# Mutating a minibinder against a Pirellulales sigma-70 family RNA polymerase sigma factor

Target sigma factor: MTNSSFDDQAEFVRLLSRHSSQIYGFILMLSVTHADADDIFQDTSVVLWKKFHTYERGTSFRAWACKIAYYEVLELRRNSSRMTYLSDTALTALATDALVLLQQEDERKESLADCLGKLAAHDRQLIEEKYFVHLSTEEIAKRSSKSIYAVYRALSRVHGLLLQCMRRSLDTSEGAVST

Starting minibinder, 66 residues: MSLRSLRRLLRYYVKLYRSYRKFLRQTFKKLQNKDSNYSYEKLYYEIVFDEASEKISELKKELKKQ

Predicted starting complex, target first:
């Protein structure tokens, strides 16, 4: 029992509010209806508060919360046949992939900033023009003396470079093999 | 992996893509024209869309082999 539970409540509410749309979106992808997703989100929110002391600071709140939401979806499936449109195999694969991405989202966003710094100058300038100056692809094409199609191809290539760079930064081997 | 399991994985990634796209549209509509953190978020989630599209393409190719 602690007198700091009010501060924990305030932090919990801030974290839940910040991430609620993504948590709900995860639940909705696993659910049949919005009504089921609403019920699961409400149940999940109660469980999240009860377990908030187990949340490890510095890890992704969203991934931790979606893991708990996954178990709430499983519980509803055991109690209702209307939640069976996904096989158990498909549900497990979906949840596993989504949870990994969500667990790493904050690290991936930080990695994006680092990866932008590693781009060649002309590729970084393209990203700056498109996303930070908000130029249209027509305006970018005019400034670079390229066709609009060449600009689309360059954007797609630079997106691929950034994605590959972000993946390398976050790749981990499975746990150590005992030998 | 069975053909049935592959088709279910494809449907998942299509749903994931659509869910994030809907979320981003609502968020960016609210934050439009306002700040550089918005620009980073937009770039990040457009890369995430490219990632989901890549996975969808891989799953479709795997289905054709089976």
């Amino acid at each position: 029992m602690t007198n700091s539970s009010f501060d924990d409540q305030a932090e919990f509410v801030r974290l839940l509010s910040r991430h609620s749309s993504q948590i709900y979106g995860f639940i909705l992808m696993l659910s049949v209806t919005h009504a089921d997703a609403d019920d699961i989100f409400q149940d999940t929110s109660v469980v999240l508060w009860k377990k908030f002391h187990t949340y490890e600071r510095g890890t992704s709140f969203r991934a931790w919360a979606c893991k708990i939401a996954y178990y709430e979806v499983l519980e509803l499936r055991r109690n209702s046949s209307r939640m069976t449109y996904l096989s158990d195999t498909a549900l497990t694969a979906l949840a596993t992939d989504a949870l990994v991405l969500l667990q790493q989202e904050d690290e991936r966003k930080e990695s994006l900033a680092d990866c932008l710094g590693k781009l060649a100058a002309h590729d970084r300038q393209l990203i700056e023009e498109k996303y930070f100056v908000h130029l249209s692809t027509e305006e970018i094409a005019k400034r670079s003396s390229k066709s609009i199609y060449a600009v689309y191809r360059a954007l797609s290539r630079v997106h691929g470079l950034l994605l590959q760079c972000m993946r390398r930064s976050l790749d981990t081997s499975e746990g150590a093999v005992s030998t | 992996m069975s053909l049935r399991s592959l088709r279910r994985l494809l449907r998942y990634y299509v749903k994931l893509y659509r869910s994030y796209r809907k979320f981003l549209r609502q968020t960016f509509k609210k934050l439009q024209n306002k700040d550089s953190n918005y620009s980073y978020e937009k770039l990040y989630y457009e890369i995430v869309f490219d990632e989901a599209s890549e996975k969808i393409s891989e799953l479709k190719k795997e289905l054709k082999k089976q």

The site was mostly helical. Binder helix 2 lay along a hydrophobic patch formed by target L112, L116, I127, Y131, L162, L163 and M166, bordered by the charged E105, R108, K109 and R167. Binder helix 1 reached target S21 and M29. All structures and binding effects here are a prediction model's best guesses, and none was measured. Each mutant was made from the current lead and compared with it.

## 1. V48I

Binder V48, on helix 2, only grazed target R108. With isoleucine there, predicted binding was about the same, and the starting design remained the lead. I48 also just brushed R108, so the extra carbon apparently found little to do.

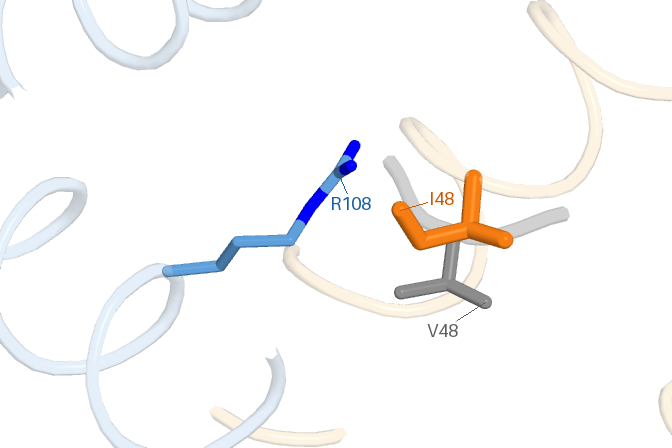
V48I beside target R108, with the old side chain gray, the new one orange and target residues blue. In every panel, a dashed line is a polar contact in that particular model; a bond that most other predictions lack is treated as absent in the text.

## 2. Y44H

Binder Y44, on helix 2, packed against target E105, R108, K109, L112 and M166 and hydrogen-bonded to R108. The histidine mutant underperformed in silico, and the model could not place it confidently. A smaller, more polar ring probably covered less of the leucine, the methionine and the carbon stems of the charged residues.

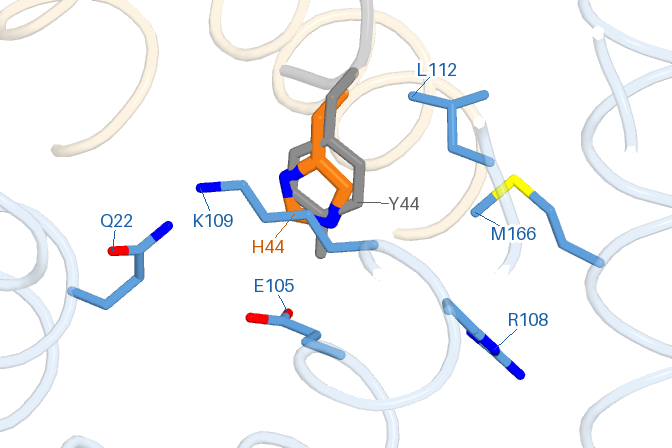
Y44H with target Q22, E105, R108, K109, L112 and M166.

## 3. S39V/L43E

Binder S39 hydrogen-bonded to the backbone of target Y131 and touched F132, while binder L43 nestled among target L112, L116, I127 and Y131. Predicted binding was weaker for S39V/L43E, with no reliable pose. Valine lacks serine's hydroxyl, and glutamate would put a charge into a greasy pocket. Either could have been responsible.

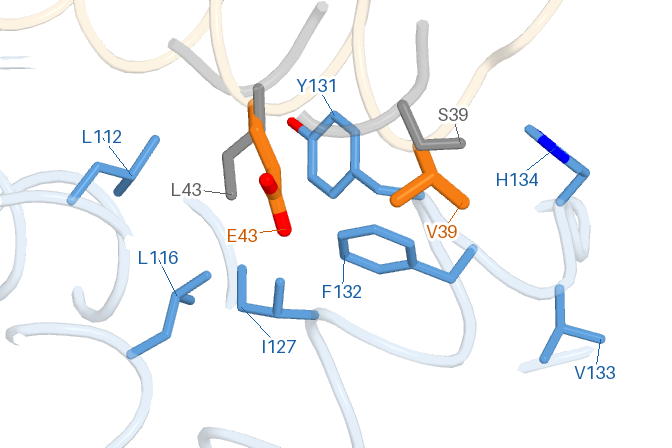
S39V/L43E laid onto the earlier pose, with target L112, L116, I127, Y131 and F132.

## 4. R8Y/Y44R

R8Y changed a helix 1 residue that hardly reached target A90, and Y44R replaced the tyrosine beside target R108, K109 and L112. This mutant was less likely to bind, by the model, and its placement was uncertain. Arginine next to R108 and K109 plausibly brought repulsion, though R8Y may also have contributed.

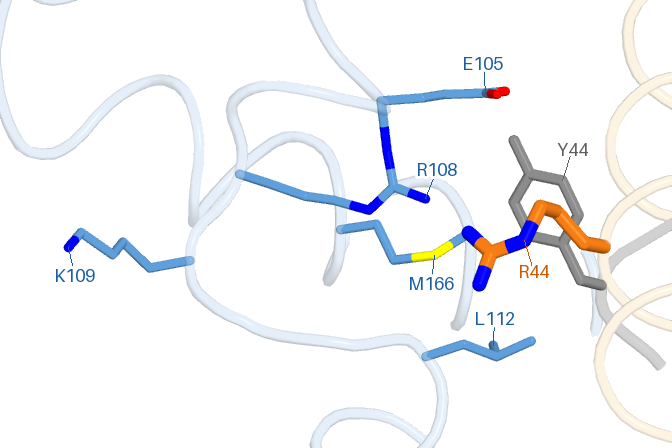
Y44R with target E105, R108, K109, L112 and M166.

## 5. Y12I/K15L/Y44W/E46L

On binder helix 1, Y12 skimmed target A98 and K15 had no steady partner. On helix 2, Y44 lay against target L112 and its neighbours, and E46 packed against and hydrogen-bonded to target Y131. Together, the four mutations were predicted to weaken binding. No dependable pose emerged. Tryptophan may have fitted poorly, and leucine could not keep E46's hydrogen bond, but the effects cannot be separated.

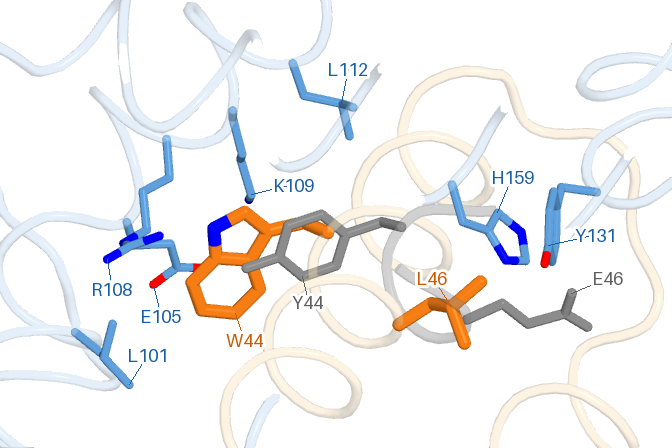
Y44W/E46L with target E105, R108, K109, L112, Y131 and H159.

## 6. Y44N

Asparagine alone replaced the binder tyrosine that spanned target E105, R108, K109, L112 and M166. Predicted affinity was lower, and the model settled on no convincing pose. Like histidine, asparagine can form hydrogen bonds, so the two results suggest that tyrosine's reach and broad ring mattered more than polarity alone.

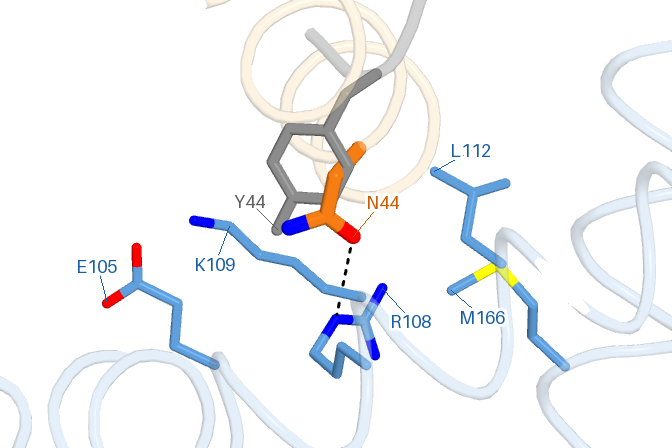
Y44N with target E105, R108, K109, L112 and M166.

## 7. L16F

Binder L16, on helix 1, rested against target M29. With phenylalanine, predicted binding was stronger, and L16F became the current lead. F16 kept M29 and also reached target G25. Glycine leaves an exposed stretch of helix, which the larger, flat ring likely covered better. The gain came even though binder E46 lost its hydrogen bond to target Y131 in this model.

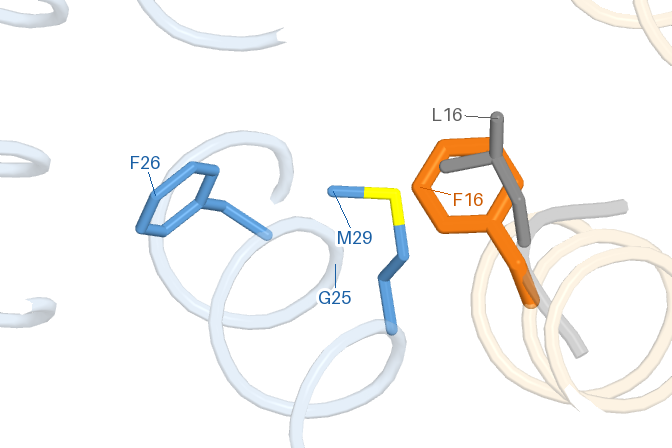
L16F with target G25, F26 and M29.

## 8. Y12F/K22W

In the current lead, binder Y12 touched target M29, L30, S31 and L86 and hydrogen-bonded to the S31 backbone. Binder K22, also on helix 1, had no consistent contact. Y12F/K22W outperformed the lead in silico, and both mutations were carried forward.

F12 lay against target L86 and L94, and W22 against target L28 and H34. Binder F16 gained target A98 and L101, while binder Y20 left G25. More hydrophobic burial along helix 1 is a reasonable explanation, although neither mutation was tested alone.

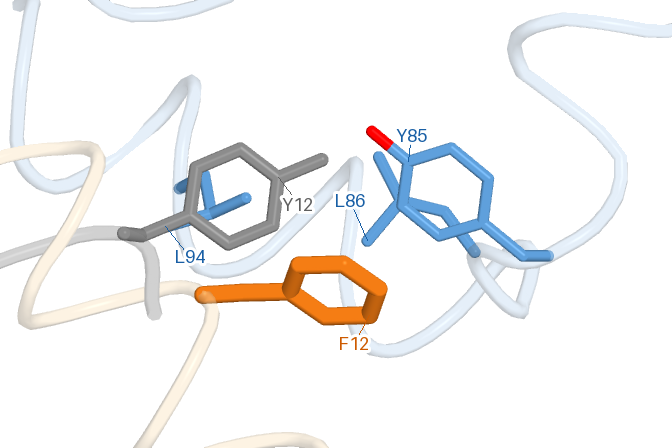
Y12F with target Y85, L86 and L94, the old binder laid onto the new pose.

## 9. E54K

Binder E54, on helix 2, had begun in a salt bridge with target R167 but now only skirted R167 and L163. Predicted affinity was far lower with lysine. K54 found no steady partner, and binder F16 and F23 lost target A98 and S21, respectively. Reversing a charge near R167 may have caused repulsion, but such slight contacts do not explain the size of the drop.

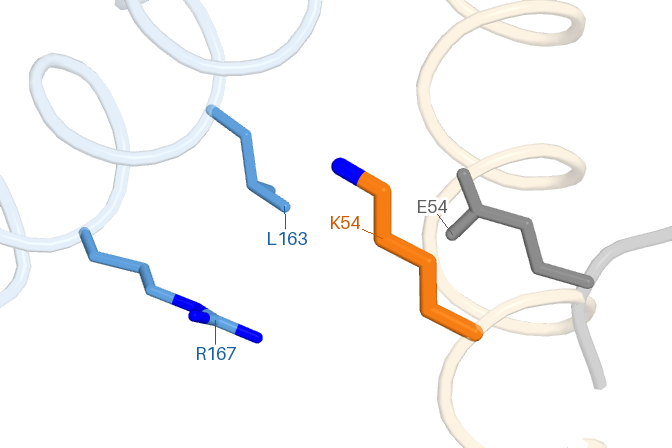
E54K with target L163 and R167.

## 10. E41H/E46V

Binder E41 formed a salt bridge with target K109, and E46 was again modelled touching and hydrogen-bonding to target Y131. By the model, E41H/E46V was much less likely to bind, and it had no trustworthy pose. Two polar interactions were presumably lost at once. Like E54K, it also removed negative charge facing a rather basic surface.

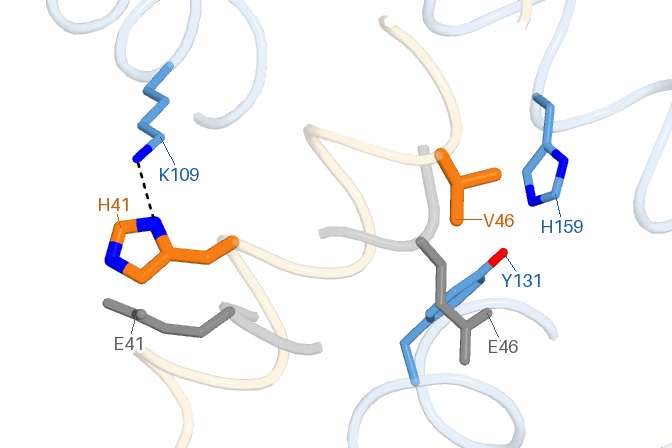
E41H/E46V with target K109, Y131 and H159.

## 11. S19Y/L43I

Binder S19, on helix 1, touched target L28, and binder L43 filled the pocket of target L112, L116, I127 and Y131. The pair of mutations was predicted to weaken binding.

Y19 made no lasting contact. I43 kept L112 and Y131 and picked up F132, but lost L116 and I127. Binder Y40 gained target F132 while losing a hydrogen bond to the K109 backbone, and binder F16 lost target A98 and L101. Isoleucine branches nearer the backbone and may have filled the pocket less deeply, though S19Y could share the blame.

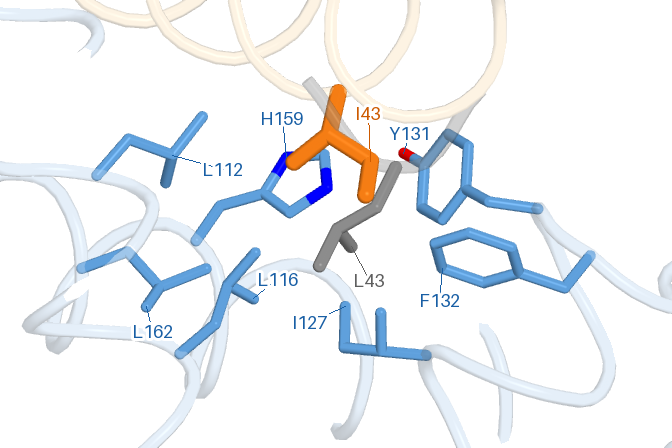
L43I with target L112, L116, I127, Y131 and F132.

## 12. R8H/S39R/K42I/I47N

Binder R8 and K42 made only glancing contact with target Y85 and Y131, respectively. Binder S39 touched target F132 and hydrogen-bonded to H134 and the Y131 backbone, and binder I47 packed against target H159, L162 and L163. This mutant underperformed badly in silico and could not be positioned with confidence. A bulky arginine at 39 and a polar amide facing leucines at 47 are the likeliest suspects, but neither was isolated.

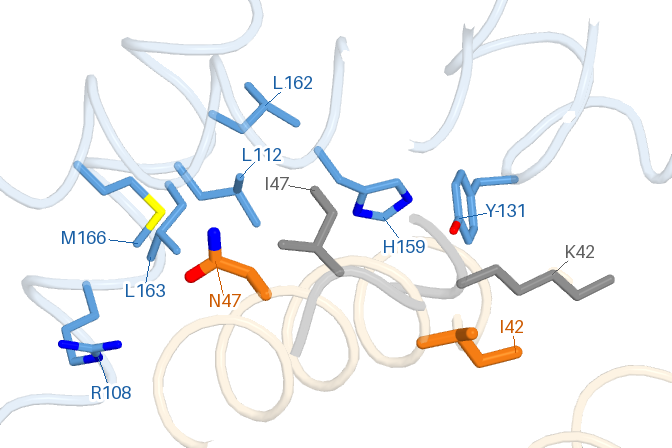
K42I/I47N with target Y131, H159, L162, L163 and M166.

## 13. F12I/Y44E

Binder F12 sat against target L86 and L94, and Y44 still covered target E105, R108, K109, L112 and M166. Predicted binding was far weaker for F12I/Y44E, with no credible pose. Both helices lost an aromatic ring. Glutamate might seem suited to R108 and K109, but it would also face E105 and probably cover L112 and M166 poorly.

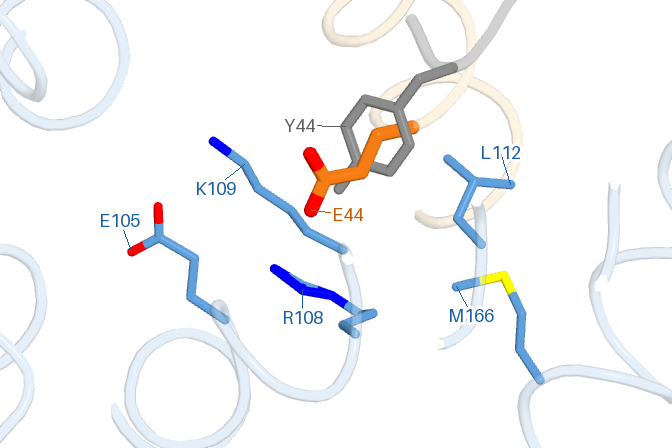
Y44E with target E105, R108, K109, L112 and M166.

## 14. Y45Q/I47W

Binder Y45, on helix 2, hydrogen-bonded to target E105 and leaned on K109, while I47 met target H159, L162 and L163. With Y45Q/I47W, predicted affinity was much lower and the pose was unresolved. Tryptophan may have overfilled the space at 47, or glutamine may have been a poor substitute for the ring against K109.

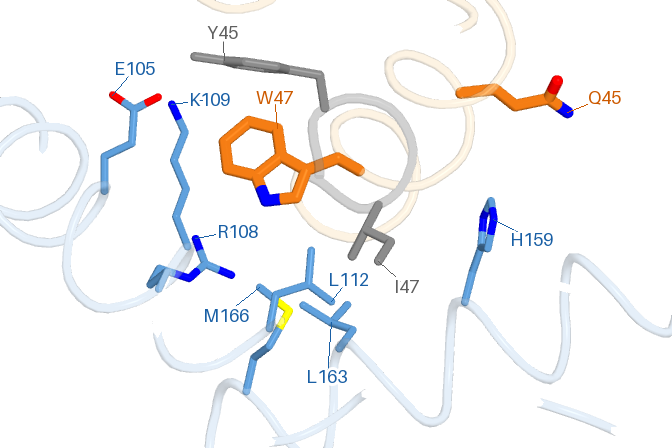
Y45Q/I47W laid onto the earlier pose, with target E105, K109, H159, L163 and M166.

## 15. I47V

I47V trimmed one carbon from the binder side chain facing target H159, L162 and L163. The mutant was less likely to bind, by the model. V47 retained H159 and L163 but no longer reached L162, and binder F16 lost target A98. With smaller, larger and polar replacements all in losing mutants, the pocket seemed to suit isoleucine's size and hydrophobicity.

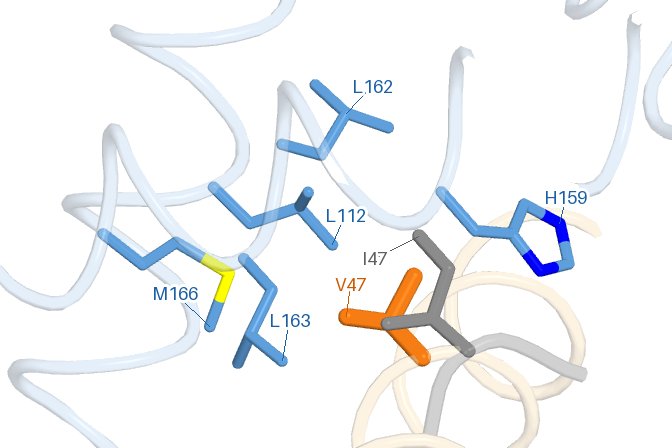
I47V with target H159, L162, L163 and M166.

## 16. F16A/S19Y/F23M/E46N

Binder F16 packed against target M29, L94, D97, A98 and L101. Binder S19 touched target L28, binder F23 touched target S21 and G25, and binder E46 packed against and hydrogen-bonded to target Y131. These mutations were predicted to strengthen binding, and all four were kept.

The pose shifted. A16 only brushed target M29 and L101, while Y19 spread across target G25, M29, L101, L102 and E105 and hydrogen-bonded to E105. M23 met target S21 and Q22, and N46 still touched Y131, without the hydrogen bond. Binder R8 gained target A93 and a salt bridge to D97. Binder R11 took up target L86 as F12 left it, and binder Y40 lost its hydrogen bonds to the target backbone at K109 and A113.

S19Y had found no partner in mutant 11, where F16 was present. Shrinking position 16 may have made room for the tyrosine, though no single mutation can be credited.

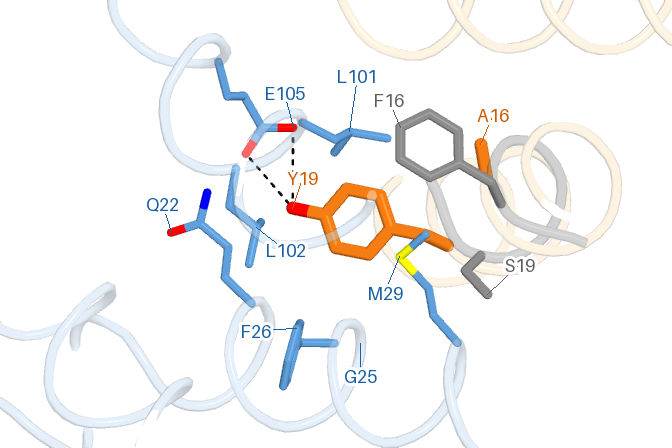
F16A/S19Y with target G25, M29, L101, L102 and E105, the old binder laid onto the new pose.

## The best design and what the target wants

Mutant 16 was the best overall, with a confidently modelled interface and far stronger predicted binding than the start. Its net changes were Y12F/L16A/S19Y/K22W/F23M/E46N.

Final sequence: MSLRSLRRLLRFYVKAYRYYRWMLRQTFKKLQNKDSNYSYEKLYYNIVFDEASEKISELKKELKKQ

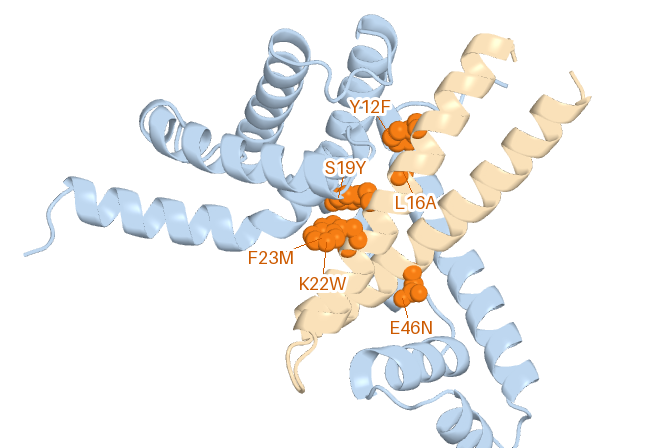
The final complex, with the target pale blue, the binder pale orange and side chains that differ from the start as orange spheres.

On binder helix 2, the predictions favored keeping the hydrophobic core: leucine at 43 for the pocket around target L116 and I127, tyrosine at 44 across L112 and M166, and isoleucine at 47 against L162 and L163. Around that core, they favored acidic E41 and E51 facing target K109, R108 and R167, with S39 hydrogen-bonding to the Y131 backbone and Y45 to E105. Several of these preferences rest only on contacts or combined mutations.

On helix 1, they favored aromatic coverage of target G25, L28, M29 and L101. F12, Y19 and W22 supplied it in the best design, and a large ring seemed useful at either 16 or 19, perhaps not both.

The predictions argued against replacing Y44, resizing I47, putting polar or charged groups into the core, and placing lysine at 54 near target R167.